# A nanobody on the helical face of YxaF

The binder covered a largely helical face of the putative HTH-type transcriptional regulator YxaF from Roseovarius indicus, where aromatic side chains lay among charged and polar ones. All structures and effects on binding described here were computed, not measured in a laboratory.

Target: MAPRNSSKNLILDKAYELVMVNGYAGTSIDMILQATGLTKGAFFYHFKSKTDLGMELARRYVNQDSSKFYRIIQAVDKQMDDPLERNLVFIERLAEWYEEQTNMPGCLFASFSYYKVSDETALFMKKAQRKWRKFYSQRYEEIMQQYPPRIPVRSEDLADHFMGTVEGGFVLSRIYQQPEHVAMQLRQFKNYVQLIFEPEAGQAATG

Starting nanobody: QVQLQESGGGLVQPGGSLRLSCAASGTELDFIYLGWYRQAPGKERELVASIFLFDFAYYAESVEGRFTISRDNVKNTLYLQMNSLKPEDTAMYYCRDYFRRSWGQGTQVTVSS

The two are predicted to dock like this:
């Protein structure tokens, strides 16, 4: 990144930390100025308003989240072709990634969703969730084409369950003050996926 | 049904540039997961670049820093800007939805002096 953007990134970093602790509504521009040591002029050079900052936080979060998930997906998909194995290994790698993080995990969208945000930001978040849902649904559809589920379930149900598992892990981690709950929940979801697609005795999975 | 049409290939000297286009119909780019792939003679197809949710781009190590993937949602078109081209970039280039099994005709890129 160019050196002239270092103040913008500092503002985004500190605002993110403050929002994750205080909520979006509970984070003021003055709090950000105190945390960054920057002037109002420096802040408003980069952001026209708190609303503008909130949208930029949401965009950055989606980009960072996408980068993490895509790297794991690509690594797994290069190693194997079976869609069920791909999914089980992906979940485990994601759990391992969360174990490596020492900070309390959280979801920016959850922080925004409990409080008022601009209509533009809310629409962006909804669109982002719809895109993730479609992506994971398509991956589960690939599995279901080769492995009939042992219970009635749609690919969209599995996508929603996966995303809810991660969010539930964030909530439990905060409640118990134990960051490992995301990985723990992901491994239980992995167990669930393994069980519902496990062939019955005497059947072999087609490949 | 999604249809993809590649174009923009050609003959170029080493160090030159080309821009490939992939025009999509039957869906919006926001709802498909597109990438550029290439296949050199006698080699397996490989992913070159892809664009993931909200313009996050992935690049193969061999092209990182030289190639840029982008999209234009108004034109419903995915682009691959290829700069500092090398003879080893010579290949047939394809755009493909990650979840589809079939390949189109592709567009030939030839880098030779």
């Amino acid at each position: 990144m160019a050196p002239r953007n270092s103040s913008k990134n500092l503002i985004l970093d500190k605002a993110y930390e403050l929002v994750m602790v205080n909520g979006y509504a509970g984070t003021s521009i003055d709090m950000i100025l105190q945390a960054t040591g920057l002037t109002k002029g420096a802040f408003f050079y980069h952001f026209k308003s708190k609303t503008d900052l909130g949208m930029e936080l949401a965009r950055r979060y989606v980009n960072q989240d996408s980068s993490k998930f895509y790297r794991i997906i690509q690594a797994v998909d290069k190693q194997m072709d079976d869609p069920l194995e791909r999914n089980l290994v992906f979940i485990e790698r994601l759990a391992e990634w969360y174990e490596e993080q020492t900070n309390m995990p959280g979801c920016l969208f959850a922080s925004f969703s409990y409080y008022k945000v601009s209509d533009e930001t809310a629409l962006f978040m909804k669109k982002a969730q719809r895109k993730w849902r479609k992506f994971y649904s398509q991956r589960y559809e690939e599995i279901m084409q080769q492995y009939p589920p042992r219970i009635p379930v749609r690919s969209e149900d599995l996508a929603d369950h996966f995303m809810g598992t991660v969010e539930g892990g964030f909530v439990l981690s905060r409640i118990y003050q134990q960051p490992e709950h995301v990985a723990m929940q992901l491994r239980q979801f992995k167990n669930y996926v393994q069980l519902i697609f496990e062939p019955e005795a005497g059947q072999a999975a087609t490949g | 049904q999604v249809q993809l049409q590649e174009s923009g290939g050609g003959l170029v000297q080493p160090g030159g540039s080309l821009r490939l286009s992939c025009a999509a119909s039957g869906t919006e780019l926001d709802f498909i997961y597109l990438g550029w792939y290439r296949q050199a003679p006698g080699k397996e197809r490989e992913l070159v670049a892809s664009i993931f949710l909200f313009d996050f781009a992935y690049y193969a190590e061999s092209v990182e820093g030289r190639f840029t993937i982008s999209r234009d949602n108004v034109k419903n078109t995915l682009y691959l800007q290829m700069n500092s081209l090398k003879p080893e970039d010579t290949a047939m280039y394809y755009c493909r939805d990650y979840f589809r099994r079939s390949w189109g005709q592709g567009t030939q890129v030839t880098v030779s002096s």

Numbering runs sequentially along each chain rather than following an antibody scheme. Every mutation was made in the binder, and each mutant was compared with the incumbent, the best design up to that point.

## 1. p.Phe52Ser

Phe52, in CDR2, packed against target Ser66, Tyr70, Trp132 and Phe135. With p.Phe52Ser, predicted affinity fell steeply. No reliable pose emerged, probably because a small, polar serine could not replace a ring among aromatic neighbours.

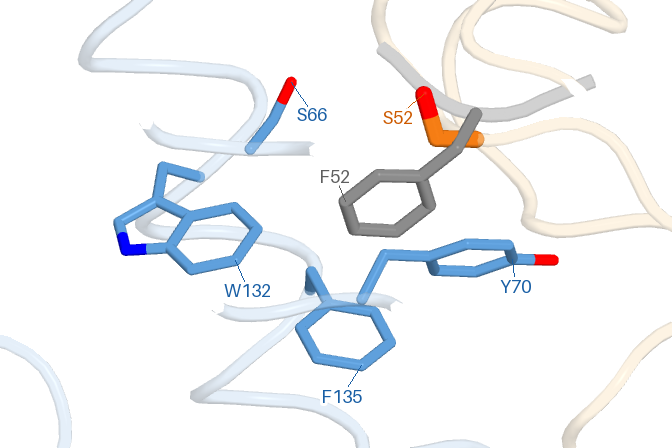
p.Phe52Ser beside target Ser66, Tyr70, Trp132 and Phe135, with the old side chain gray, the new one orange and target residues blue. Throughout, dashed lines are the polar contacts of just the one model drawn; a bond that most other predictions lack is treated as absent in the text.

## 2. p.Tyr58Phe and p.Phe99Asn

Tyr58 in CDR2 rested on target Tyr70, and Phe99 in CDR3 on target Phe135, Gln138, Arg139 and Glu142. Following both mutations, the binder was predicted to bind more strongly, and it became the incumbent. The pose shifted: Phe58 stayed on Tyr70, while Asn99 hydrogen-bonded to Gln138 and Arg139. An amide plausibly suited these polar partners, although neither mutation was tested alone.

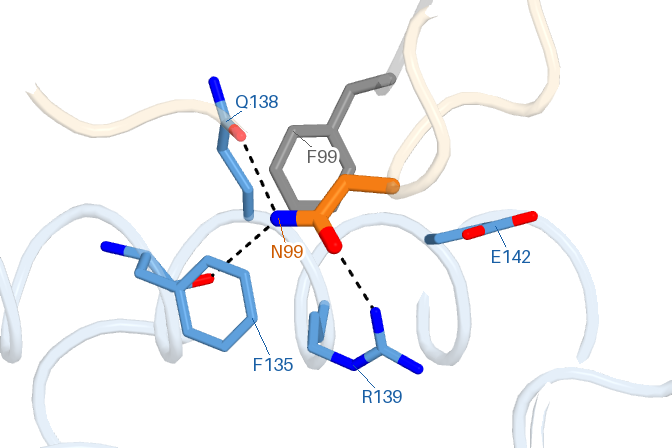
p.Phe99Asn with target Phe135, Gln138, Arg139 and Glu142.

## 3. p.Tyr98Phe

Tyr98, in CDR3, had no consistent target contact in the incumbent. Removing its hydroxyl gave a better binder in the prediction, and the mutation was kept. Phe98 only grazed target Arg86, but binder Arg100 and Arg101 now reached target Glu142 and Pro83, respectively. The benefit may have come indirectly, from a resettled loop.

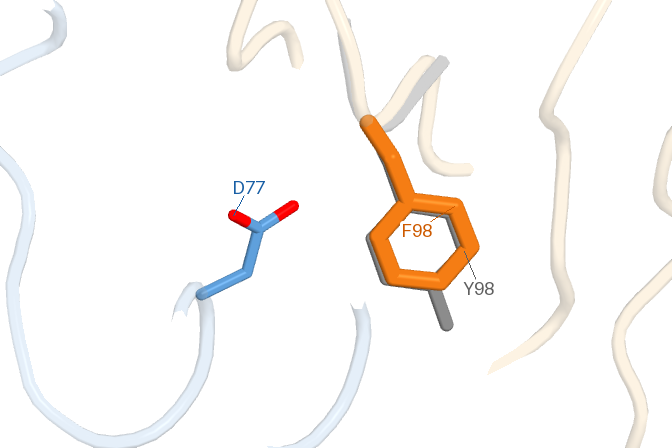
p.Tyr98Phe near target Asp77.

## 4. p.Tyr33Lys and p.Phe54Leu

Tyr33 in CDR1 lay against target Tyr70, Ile73 and Phe135, and Phe54 in CDR2 against target Val62, Ala128, Lys131 and Trp132. Engineered into the incumbent, the pair greatly loosened predicted binding. The mutant had no dependable pose. A charge beside nonpolar groups or the loss of either ring could have been responsible.

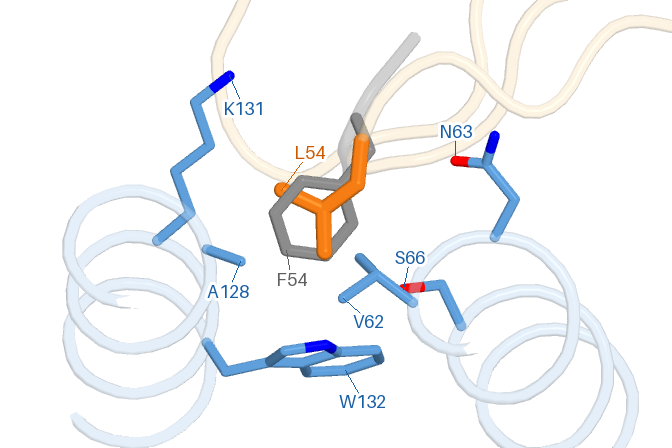
p.Phe54Leu with target Val62, Ala128, Lys131 and Trp132.

## 5. p.Phe52Met and p.Leu53Pro

Binder Phe52 nestled among target Ser66, Phe69, Tyr70, Ile73, Trp132 and Phe135, while Leu53 touched Lys131, Trp132 and Phe135. Grafting both mutations onto the incumbent sharply weakened its modelled grip. Met52 met target Tyr70, Ile73 and Gln74, Pro53 met Tyr70 and Phe135, and neither reached Trp132. Methionine may have filled the site poorly, or proline may have distorted CDR2.

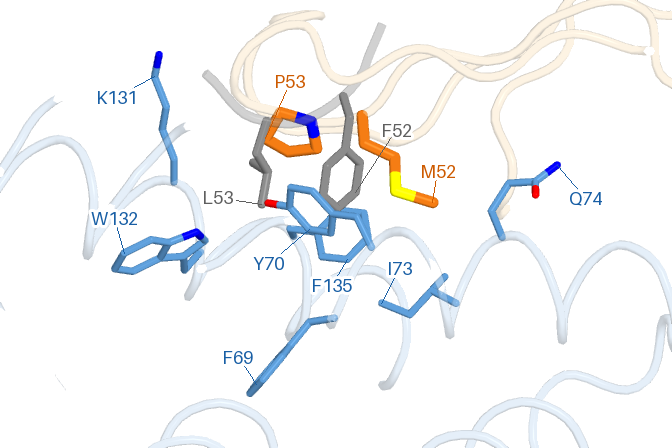
p.Phe52Met and p.Leu53Pro with target Phe69, Tyr70, Ile73, Trp132 and Phe135.

## 6. p.Phe58Gly

Binder Phe58 leaned on target Tyr70. Its replacement by glycine was computed to enhance affinity, making this mutant the incumbent. Gly58 scarcely touched Tyr70, but in CDR1, Glu28 and Asp30 formed salt bridges with target Lys134 and Lys131, respectively. Shedding the ring perhaps let the binder seat itself more favorably.

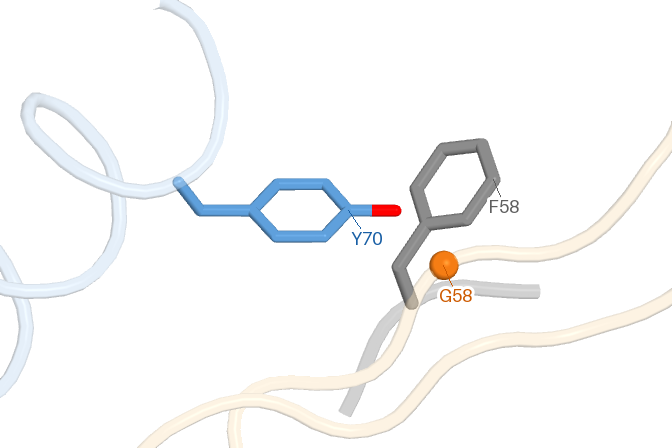
p.Phe58Gly beside target Tyr70.

## 7. p.Gly58Gln and p.Arg100Tyr

Binder Gly58 brushed target Tyr70, and Arg100 in CDR3 lay along target Gln138 and Glu142. With these two mutations, predicted affinity dropped far below the incumbent's. Gln58 packed against Tyr70, and Tyr100 retained only Gln138. Renewed bulk at position 58 or the loss of a positive charge near Glu142 might explain the decline.

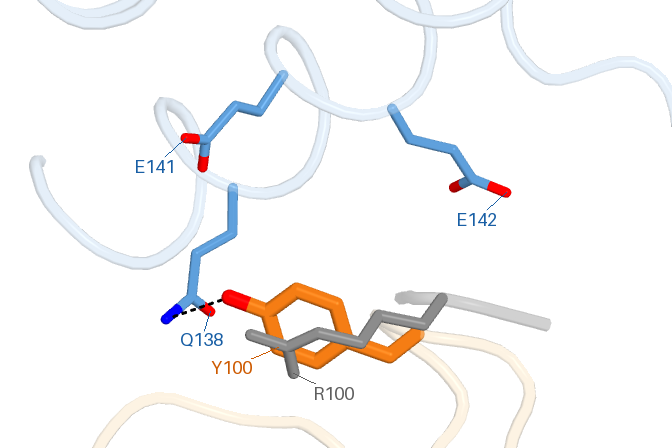
p.Arg100Tyr with target Gln138, Glu141 and Glu142.

## 8. p.Asp30Glu

Binder Asp30 formed a salt bridge with target Lys131. After p.Asp30Glu, the binder was expected to bind about as strongly as before, so the incumbent stayed. Glu30 kept the bridge, suggesting that the flexible lysine could accommodate either length of acid.

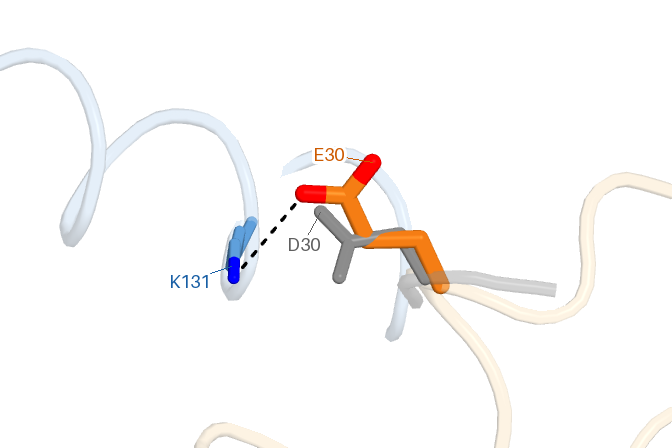
p.Asp30Glu beside target Lys131.

## 9. p.Leu53Phe and p.Phe98Asp

Binder Leu53 sat against target Lys131, Trp132 and Phe135, and Phe98 made a backbone hydrogen bond to target Arg86. The two mutations together yielded a far worse predicted binder. No credible pose was found. The larger ring may have crowded position 53, or the new acid may have been unwelcome near target Asp77.

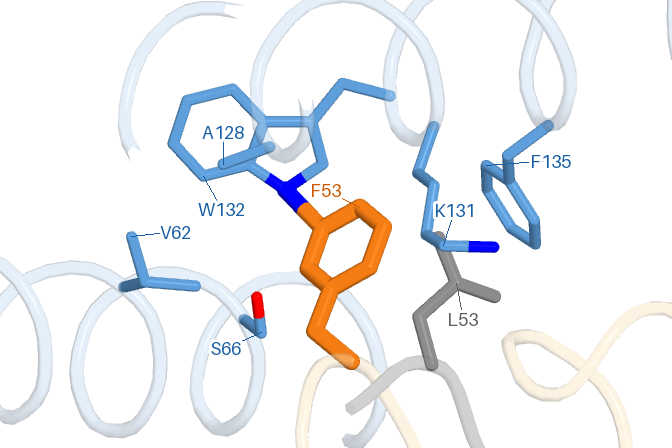
p.Leu53Phe with target Lys131, Trp132 and Phe135.

## 10. p.Ser50Ala

Ser50, in CDR2, hydrogen-bonded to target Tyr70. Introduced into the incumbent, p.Ser50Ala loosened predicted binding. Ala50 still touched Tyr70 but lacked the hydroxyl for that bond, the likeliest source of the loss. The bridge from binder Asp30 to target Lys131 also disappeared.

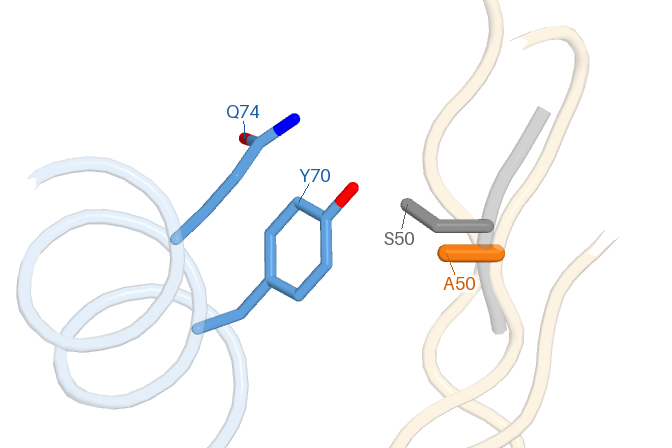
p.Ser50Ala with target Tyr70 and Gln74.

## 11. p.Asp30Glu, p.Ile32Thr and p.Phe56Val

In CDR1, Asp30 paired with target Lys131 and Ile32 grazed target Gln138; in CDR2, Phe56 covered target Ser67 and Tyr70. Grafting the three mutations improved the modelled grip, and all were carried forward. Glu30 held its bridge, Thr32 lightly touched Phe135 and Gln138, and Val56 added target Ser66 to its contacts. The backbone of binder Gly58 now hydrogen-bonded to Tyr70, perhaps because valine allowed a closer approach. Since p.Asp30Glu alone had been neutral, the gain probably involved one or both of the others.

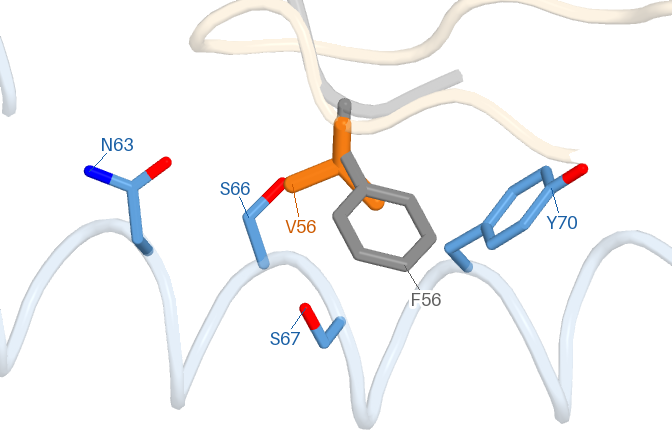
p.Phe56Val with target Ser66, Ser67 and Tyr70.

## 12. p.Phe52Ser

In the new incumbent, Phe52 still contacted target Ser66, Phe69, Tyr70, Ile73, Trp132 and Phe135. Here p.Phe52Ser was computed to reduce affinity severely. Ser52 made only a glancing contact with Ser66. Binder Tyr33 moved onto target Ser66, Phe69 and Phe135 at the expense of Ile73 and Gln74, apparently an inadequate substitute for the missing ring.

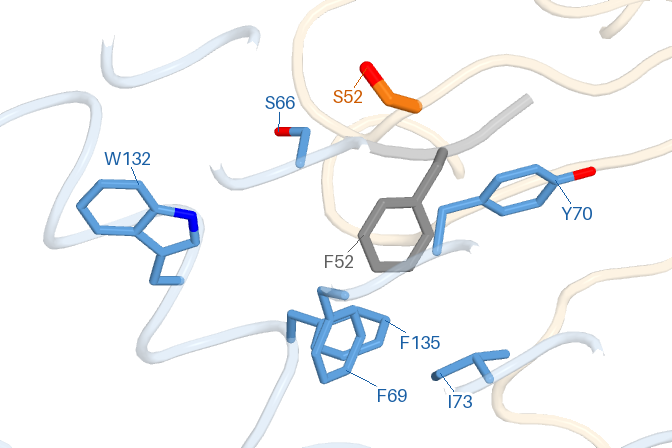
p.Phe52Ser with target Ser66, Phe69, Tyr70, Ile73, Trp132 and Phe135.

## 13. p.Tyr33Leu, p.Asn99Asp and p.Arg101Gly

Binder Tyr33 lay on target Tyr70, Ile73, Gln74 and Asp77. In CDR3, Asn99 hydrogen-bonded to target Arg86, Gln138, Arg139 and the Phe135 backbone, and Arg101 formed salt bridges with target Asp81 and Glu142. With all three replaced, predicted affinity plunged. No trustworthy pose remained, and the lost ring, amide and positive charge were each a possible cause.

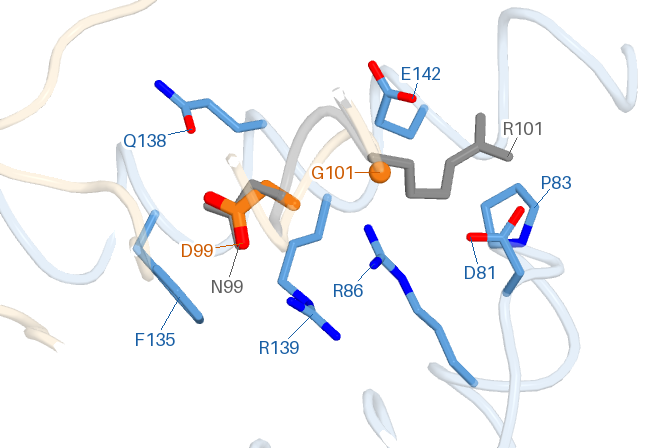
p.Asn99Asp and p.Arg101Gly, laid onto the incumbent's pose, with target Asp81, Arg86, Gln138, Arg139 and Glu142.

## 14. p.Phe31Tyr

Phe31, in CDR1, packed against target Lys131 and Lys134. Following p.Phe31Tyr, predicted binding was about as strong as before, and the incumbent was retained. Tyr31 touched the same lysines, whose hydrocarbon stems could presumably lie against either ring.

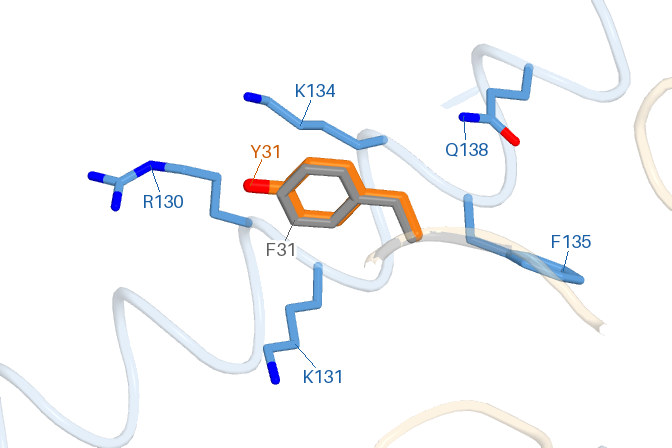
p.Phe31Tyr with target Lys131 and Lys134.

## 15. p.Phe52Ser and p.Arg101Leu

Binder Phe52 occupied the target's aromatic cluster, while Arg101 lay on target Asp81, Pro83 and Arg86 and paired with Asp81 and Glu142. The double mutant was a much poorer binder in the model. Ser52 made no lasting contact, and Leu101 kept only Pro83. Because p.Phe52Ser alone had been so costly, the result said little about leucine.

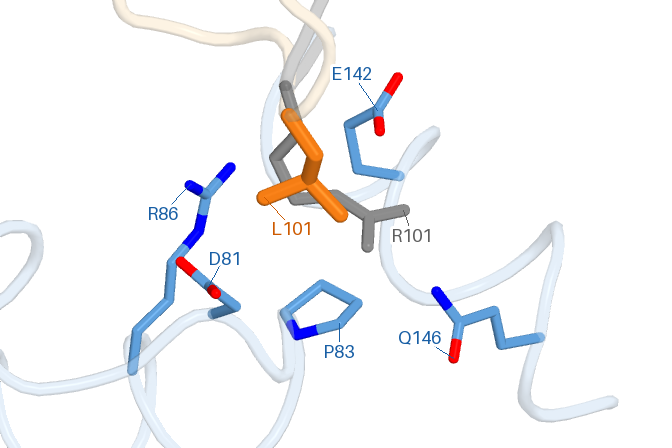
p.Arg101Leu with target Asp81, Pro83, Arg86 and Glu142.

## 16. p.Phe31Leu

Binder Phe31 rested on target Lys131 and Lys134. Built into the incumbent, p.Phe31Leu greatly loosened predicted binding. Leu31 still touched both lysines, so its own contacts did not explain the drop. Elsewhere, binder Glu28 lost its bridge to Lys134, as it had harmlessly with Tyr31, and Asn99 lost hydrogen bonds to target Arg86 and Phe135. A flat ring may have helped to position the whole binder.

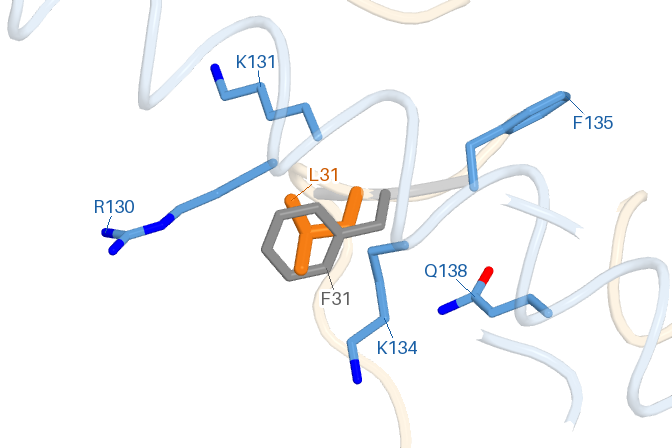
p.Phe31Leu with target Lys131 and Lys134.

## 17. p.Arg101Met

Binder Arg101 paired with target Asp81 and Glu142 but also lay close to the like-charged Arg86. Grafting p.Arg101Met onto the incumbent left its modelled grip essentially unchanged, and the mutation was not adopted. Met101 packed against target Asp81, Asp82, Pro83 and Arg86. Relief from repulsion, together with this packing, may have offset the lost salt bridges.

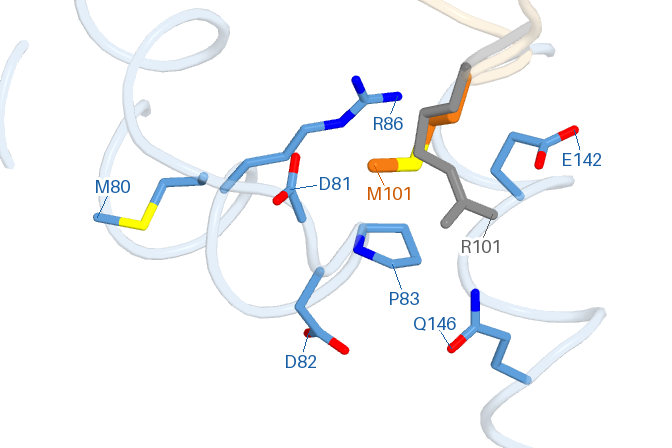
p.Arg101Met with target Asp81, Asp82, Pro83, Arg86 and Glu142.

## 18. p.Phe31Val, p.Asn99Asp and p.Arg101Leu

Binder Phe31 touched target Lys131 and Lys134, Asn99 hydrogen-bonded to target Arg86, Phe135, Gln138 and Arg139, and Arg101 bridged to target Asp81 and Glu142. The combination was predicted to reduce affinity drastically. Val31 stayed on the lysines, Asp99 was left with a salt bridge to Arg139, and Leu101 merely skimmed Asp81 and Arg86. Losing the ring at position 31 might have sufficed, though the vanished hydrogen bonds could also have contributed.

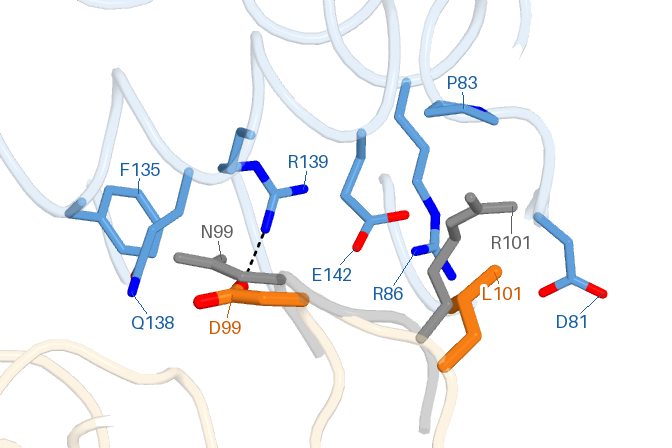
p.Asn99Asp and p.Arg101Leu with target Asp81, Arg86, Phe135, Gln138 and Arg139.

## What the target asked of a binder

Mutant 11 was the best overall, with a confidently modelled interface and far stronger predicted binding than the start. It carried p.Asp30Glu, p.Ile32Thr, p.Phe56Val, p.Tyr58Gly, p.Tyr98Phe and p.Phe99Asn.

Final nanobody: QVQLQESGGGLVQPGGSLRLSCAASGTELEFTYLGWYRQAPGKERELVASIFLFDVAGYAESVEGRFTISRDNVKNTLYLQMNSLKPEDTAMYYCRDFNRRSWGQGTQVTVSS

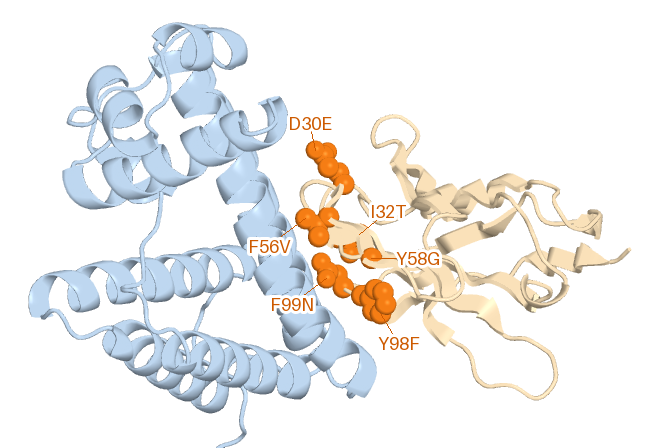
The final complex, with the target pale blue, the binder pale orange and side chains that differ from the start as orange spheres.

Above all, the predictions favored binder Phe52 among target Phe69, Tyr70, Ile73, Trp132 and Phe135. Tyr33, Leu53 and Phe54 surrounded it; mutants altering them fared badly, though always with other mutations present. Near target Tyr70, the models preferred a hydroxyl at binder position 50 and glycine at 58, and accepted valine at 56. Against target Lys131 and Lys134, they favored an aromatic ring at binder position 31, with either acid serving at 30.

In CDR3, the favored design had phenylalanine at 98, a hydrogen-bonding asparagine at 99 facing target Gln138 and Arg139, and arginine at 100 beside target Glu141 and Glu142. Position 101 accepted arginine or methionine, so its charge appeared dispensable.

The predictions argued most clearly against serine at 52, leucine at 31 and alanine at 50. Acids at 98 or 99, proline at 53 and tyrosine at 100 appeared only in poorly performing combinations, and so remained suspect rather than individually ruled out.